# Side-chain substitutions at an antibody interface with SepF

An antibody that binds a surface of mixed polarity must cover nonpolar side chains while leaving nearby charged and polar groups either paired or in water. The archaeal cell division protein SepF poses this problem where a helix runs alongside strands and loops.

The target sequence is: MVANSPQMRRIPDEQFFDLRNWSADKAEDYGEKASMLVHTMMLSKAEQVNQITTELHDGNIILIDFTPLTSDQETLHKILAELERAVADVDGDLVGVSQKWIVITPKSVRVSRKKLAL

The starting antibody Fv is: VH: QVQLVQSGAEVKKPGASVKVSCKAFGYTSPVLWMHWVRQAPGQGLEWVGWILPVFGTTNYAQKFQGRVTMTRDTSISTAYMELSRLRSDDTAVYYCARTSGDTLAIAIWGQGTMVTVSS VL: DIQMTQSPSSVSASVGDRVTIACRASESISNDLNWYQQRPGKAPQLLIYAADNLESGVPSRFSGSGSGTDFTLTINSLQPEDFATYYCQQDRSTPTTFGGGTKLEIK

All structures and changes in binding described here are computed, and none has been checked by experiment. Residues are numbered sequentially along each chain; antibody residues are marked VH or VL, and unmarked residues belong to SepF. Each step is made from and compared with the reference, the best design so far.

In the starting model, CDR-H1 meets Leu80 and Glu84, with VH Trp33 against Gln73, Leu76 and His77. CDR-H2 reaches Phe66 and the stretch from Gln99 to Ile102, while CDR-H3 lies around His77.

## VH F55L

VH F55L is predicted to be strongly deleterious. VH Phe55 rests against Phe66, Gln99, Lys100, Trp101 and Ile102, whereas the leucine variant cannot be placed reliably on SepF. Leucine is also nonpolar, which suggests that hydrophobicity alone is insufficient here.

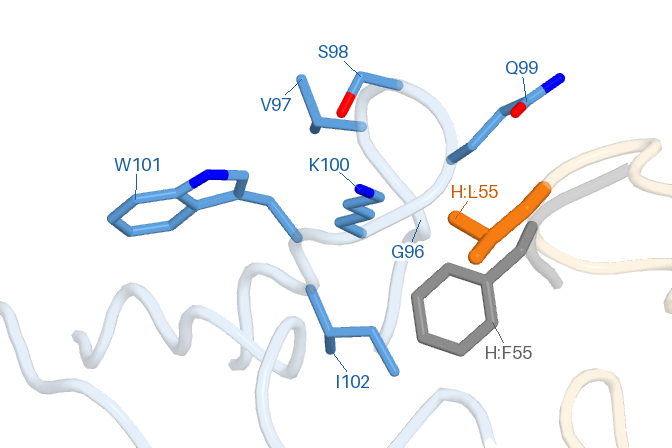
VH F55L is overlaid on the reference pose, with the old side chain gray, the new one orange and SepF residues Gly96 to Ile102 blue. In every panel, a dashed line is a polar contact in that particular model; a bond that most other predictions lack is treated as absent in the text.

## VH F55Q

With VH F55Q, the modelled interface deteriorates sharply. No dependable binding geometry emerges. A flexible, polar amide is probably a poor replacement for a flat ring beside Phe66 and Ile102.

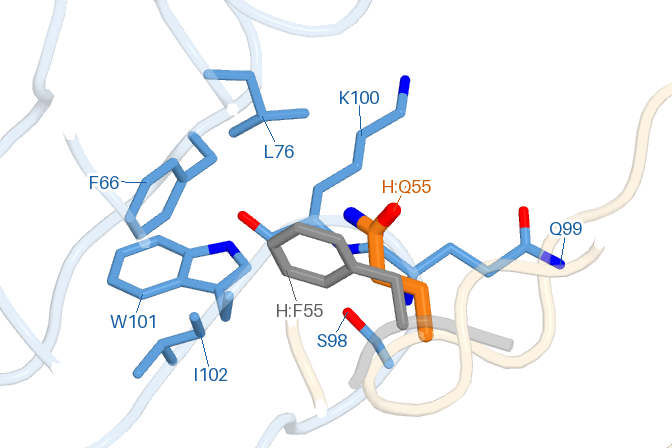
VH F55Q is laid onto the reference pose near Phe66, Gln99, Trp101 and Ile102.

## VH V54A

VH V54A is predicted to be highly deleterious. VH Val54 contacts Ile102 in the reference, and the variant's placement is uncertain. Removing two methyl groups may leave this nonpolar patch underfilled.

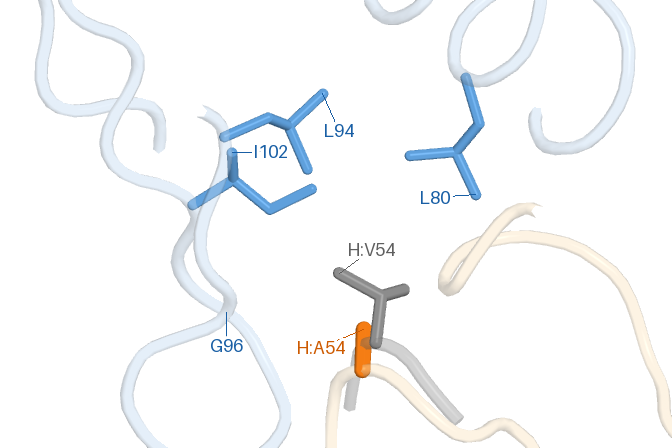
VH V54A is superimposed on the reference pose beside Leu80, Leu94, Gly96 and Ile102.

## VH F55I

The modelled interface deteriorates with VH F55I. Isoleucine keeps Phe66, Gln99 and Ile102 but gives up Lys100 and Trp101. Nearby, VH Leu52 gains Leu80, VH Thr57 leaves Gln99, and VH Val54 trades its Ile102 contact for a backbone-to-backbone hydrogen bond with Gly96. These adjustments apparently cannot replace the ring's broad face.

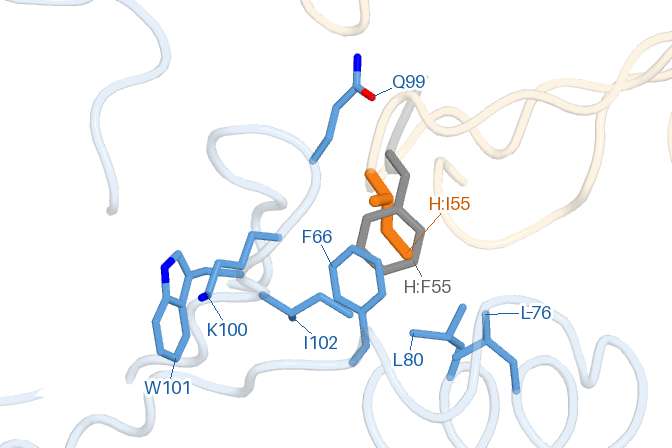
VH F55I is shown among Phe66, Gln99, Lys100, Trp101 and Ile102.

## VH L104V

VH L104V, in CDR-H3, is predicted to be deleterious. Leucine spans Gln73, Glu74 and His77 on the helix, while valine retains only His77. The shorter reach seems to cost more than a new hydrogen bond from the VH Ser100 backbone to His77 returns.

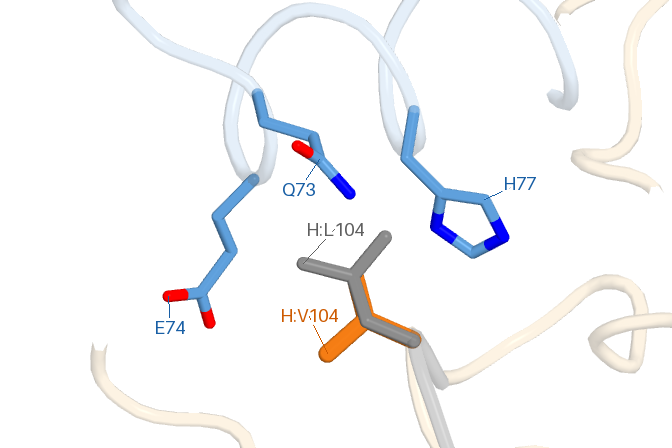
VH L104V appears beside Gln73, Glu74 and His77.

## VH V31I

After VH V31I, the modelled interface deteriorates severely. VH Val31 of CDR-H1 sits against Leu80 and Glu84, and the variant yields no trustworthy complex. The extra carbon may crowd a close fit, although no contacts are available to confirm this.

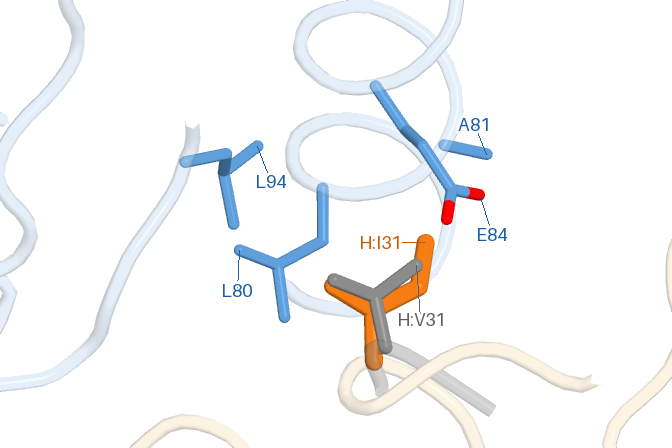
VH V31I is drawn with Leu80, Ala81, Glu84 and Leu94.

## VH T103S

VH T103S is predicted to be beneficial, and the variant becomes the reference. Both threonine and serine only graze His77, so the contacts do not explain the gain. Losing the branching methyl group might let CDR-H3 settle more easily.

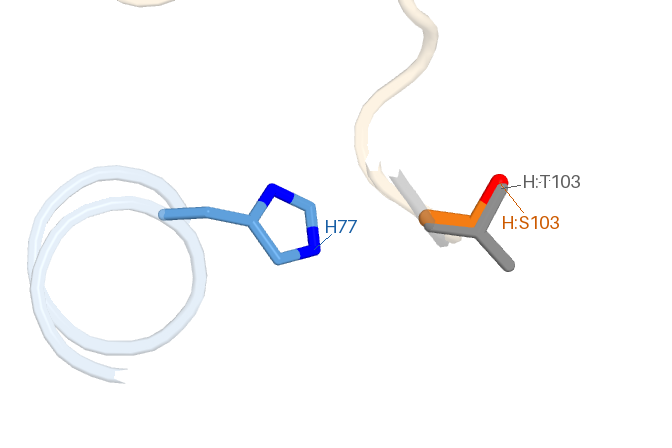
VH T103S is shown next to His77.

## VH W50Y, F55N and L104H

Together, VH W50Y, F55N and L104H are predicted to be strongly deleterious. In the reference, VH Trp50 contacts Gln73, VH Phe55 covers the patch around Phe66, and VH Leu104 meets Gln73 and His77. All three positions become more polar and the variant has no reliable pose, but their separate effects are unresolved.

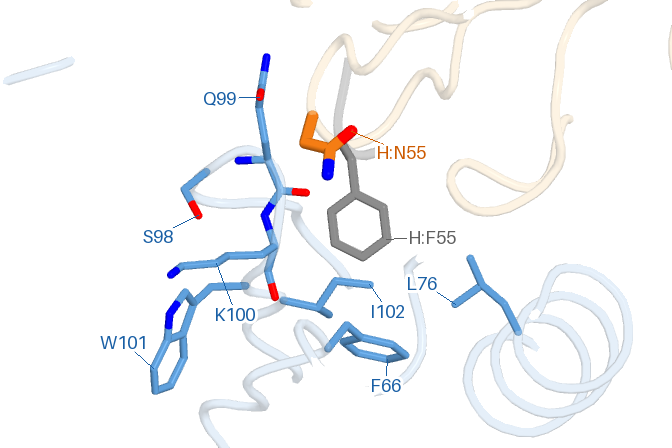
VH F55N is overlaid on the reference pose near Phe66, Gln99, Trp101 and Ile102.

## VH T28R, S100Q and D102S

With VH T28R, S100Q and D102S, the modelled interface improves, and all three are carried forward. Where VH Thr28 only brushes Glu84, arginine forms a salt bridge with Asp91 and a hydrogen bond to the Gly92 backbone, and lies against Arg110 despite their like charges. VH Ser100 and VH Asp102 scarcely reach His77; afterwards, VH Gln100 has no stable contact and the VH Ser102 backbone hydrogen-bonds to His77.

Elsewhere, VH Leu32 gains Leu80 and Ala81, and VH Val54 gains Leu80. VH Tyr27 and VH Ser29 lose their hydrogen bonds to Glu84, and VH Trp50 leaves Gln73. This step alone cannot apportion the benefit.

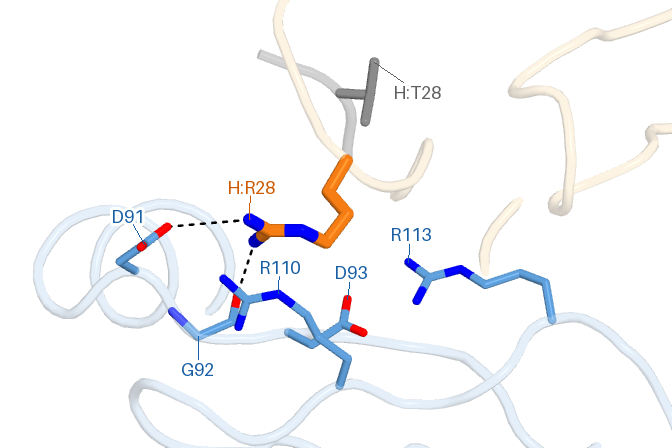
VH T28R is shown near Asp91, Gly92 and Arg110, with the old binder laid onto the new pose.

## VH R28N

VH R28N is predicted to be deleterious. Asparagine loses the links to Asp91, Gly92 and Arg110 and finds no lasting partner. The earlier Glu84 hydrogen bonds and Gln73 contact return, while the packing gained by VH Leu32 and VH Val54 disappears. Since CDR-H3 is unchanged, arginine's length and charge probably contribute to the preceding gain.

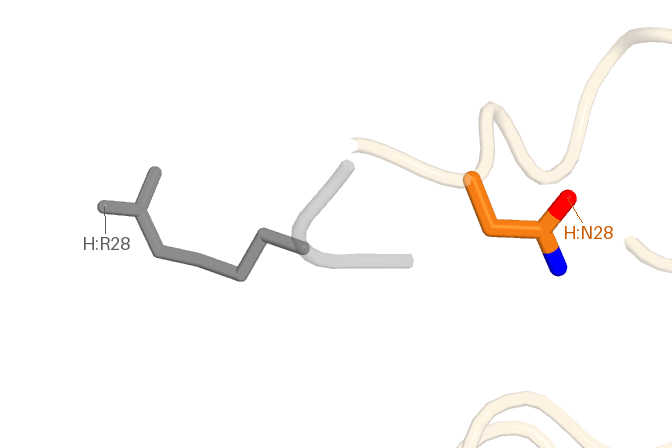
VH R28N is shown with the old binder laid onto the new pose and no SepF residue near enough to draw.

## VH L32I

The modelled interface deteriorates on making VH L32I. Leucine touches Leu80, Ala81 and Glu84, whereas its isomer loses Glu84. Branching closer to the backbone presumably fits this helix face less well.

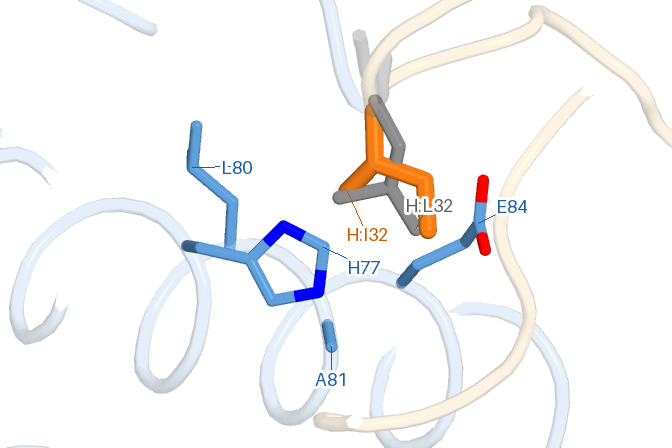
VH L32I appears with His77, Leu80, Ala81 and Glu84.

## VH Y27D, V54A and S103T

The combination of VH Y27D, V54A and S103T is predicted to be severely deleterious, leaving the binding geometry uncertain. Beforehand, VH Tyr27 skims Glu84, VH Val54 contacts Leu80, and the VH Ser103 backbone bonds to His77. Aspartate may repel Glu84, and the other two replacements each compare poorly in earlier steps, so all three could contribute.

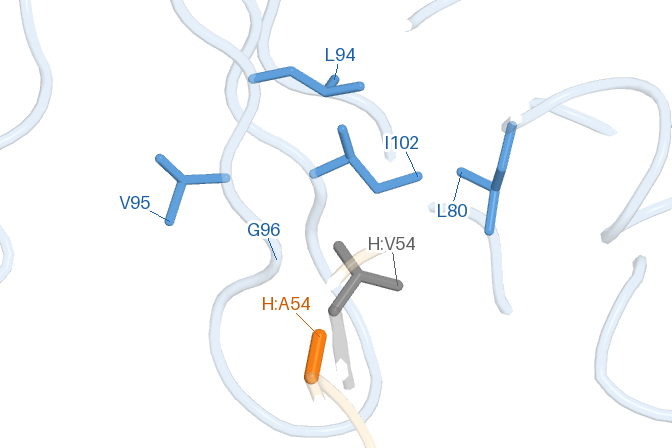
VH V54A is drawn beside Leu80, Leu94, Val95, Gly96 and Ile102.

## VH F55T

With VH F55T, the modelled interface deteriorates greatly. Threonine retains Phe66 and Gln99 but loses Lys100, Trp101 and Ile102. VH Val54 also leaves Leu80, VH Thr57 leaves Gln99, and VH Ser102 loses its bond to His77. As with the other replacements here, the missing aromatic surface is the likely cause.

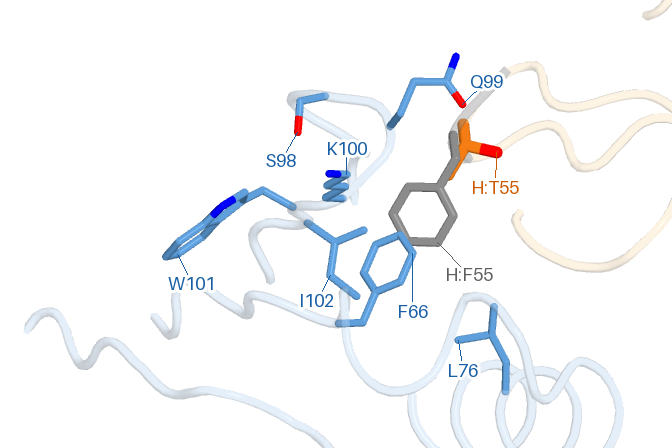
VH F55T is shown among Phe66, Gln99, Lys100, Trp101 and Ile102.

## VH V31Y

VH V31Y is predicted to be strongly deleterious. Valine contacts Leu80, Glu84 and Leu94 in the current reference. Tyrosine keeps the latter two and adds hydrogen bonds from its backbone to Glu84 and to the backbone of Leu94, but loses Leu80; the VH Ser102 bond to His77 also goes. Together with the isoleucine result, this suggests that a compact fit matters more here than added hydrogen bonds.

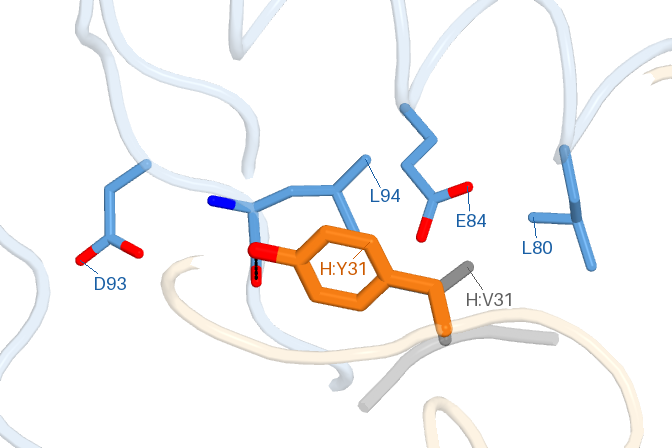
VH V31Y appears beside Leu80, Glu84, Asp93 and Leu94.

## VH G101Y

The modelled interface improves with VH G101Y, which joins the reference. Glycine hardly reaches His77 and Ala81, whereas tyrosine lies across Ala81, Glu84 and Arg85 and hydrogen-bonds to Glu84. The backbone bond to His77 shifts from VH Ser102 to VH Gln100. A ring with a polar tip seems to suit this partly charged surface enough to offset losing the VH Arg98 salt bridge with Glu84 and the VH Arg28 packing against Arg110.

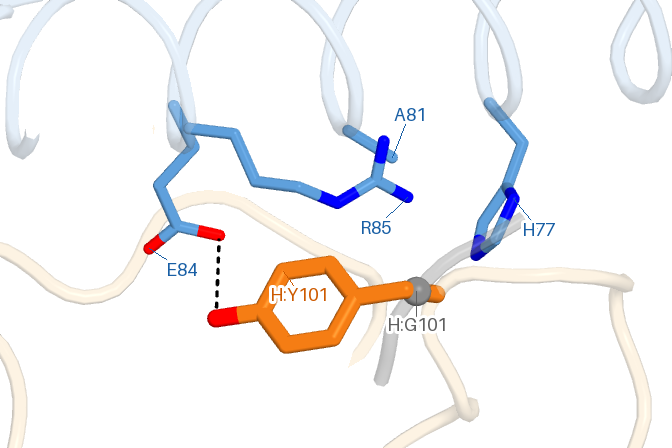
VH G101Y is drawn with His77, Ala81, Glu84 and Arg85.

## VH Y27F, T99S and S103K

VH Y27F, T99S and S103K are jointly predicted to be deleterious. VH Phe27 engages Glu84 more fully than tyrosine does, and VH Lys103 preserves the backbone bond to His77, but VH Ser99 loses threonine's hydrogen bond and packing there. VH Arg28 regains Arg110, and VH Ser29 bonds to Asp93 and the Leu94 backbone. Against this, VH Gln100 loses its His77 bond, and VH Tyr101 its Ala81 contact and Glu84 hydrogen bond. The CDR-H3 losses plausibly outweigh the CDR-H1 gains, though no single substitution can be blamed.

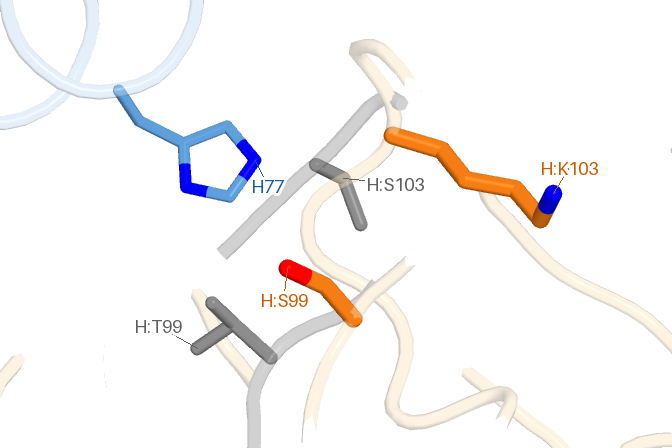
VH T99S and S103K are shown around His77.

## VH L52P, R98E and S103G

Under VH L52P, R98E and S103G, the modelled interface deteriorates drastically, and no credible pose remains. In the reference, VH Leu52 lightly touches Leu76 and Leu80, VH Arg98 grazes Glu84, and the VH Ser103 backbone bonds to His77. Proline and glycine could alter loop shape, and glutamate could repel Glu84, but these effects cannot be separated.

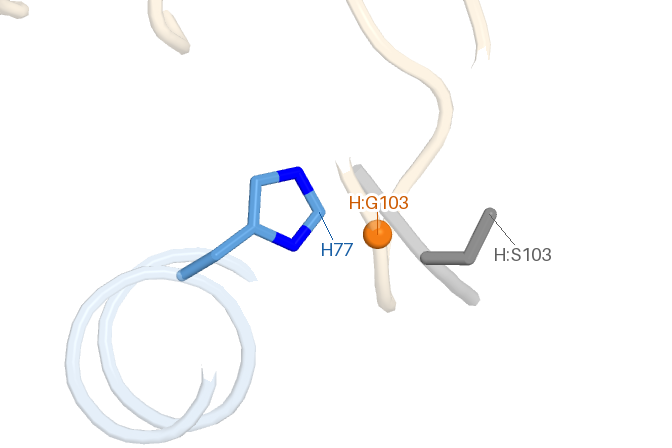
VH S103G is laid onto the reference pose beside His77.

## What the predictions favor

The best design overall carries VH T28R, S100Q, G101Y, D102S and T103S, with VL unchanged. Its interface is modelled with confidence and is predicted to be far better than that of the starting design.

Its sequence is: VH: QVQLVQSGAEVKKPGASVKVSCKAFGYRSPVLWMHWVRQAPGQGLEWVGWILPVFGTTNYAQKFQGRVTMTRDTSISTAYMELSRLRSDDTAVYYCARTQYSSLAIAIWGQGTMVTVSS VL: DIQMTQSPSSVSASVGDRVTIACRASESISNDLNWYQQRPGKAPQLLIYAADNLESGVPSRFSGSGSGTDFTLTINSLQPEDFATYYCQQDRSTPTTFGGGTKLEIK

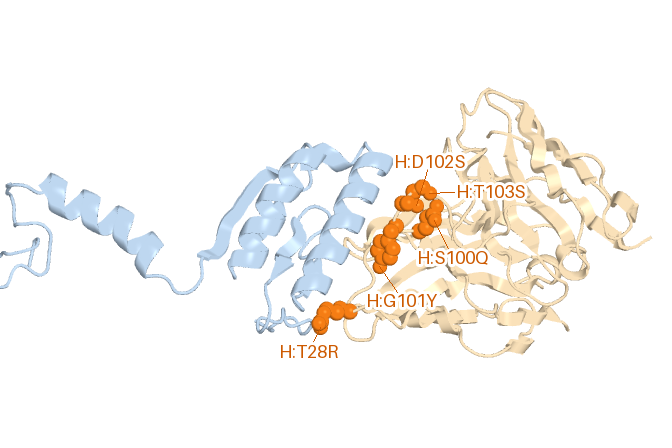
The whole final complex shows SepF in pale blue, the antibody in pale orange and the side chains that differ from the start as orange spheres.

The predictions favor an aromatic ring against Phe66 and the Gln99 to Ile102 stretch, where VH Phe55 outperforms every aliphatic or polar replacement tried. Around Leu80 they favor closely fitted nonpolar side chains, namely VH Val31, VH Leu32 and VH Val54. Toward Gln73, VH Trp33 and the long VH Leu104 cover the helix, while His77 takes hydrogen bonds from VH Thr99 and the CDR-H3 backbone, with serine preferred to threonine at VH position 103. The charged margins suit side chains that can reach a polar partner: VH Arg28 for Asp91 and VH Tyr101 for Glu84.

The models argue against removing the ring at VH position 55, enlarging VH Val31, shortening VH Arg28, VH Val54 or VH Leu104, and moving the branch of VH Leu32. On this surface, additional hydrogen bonds are not predicted to compensate reliably for lost packing.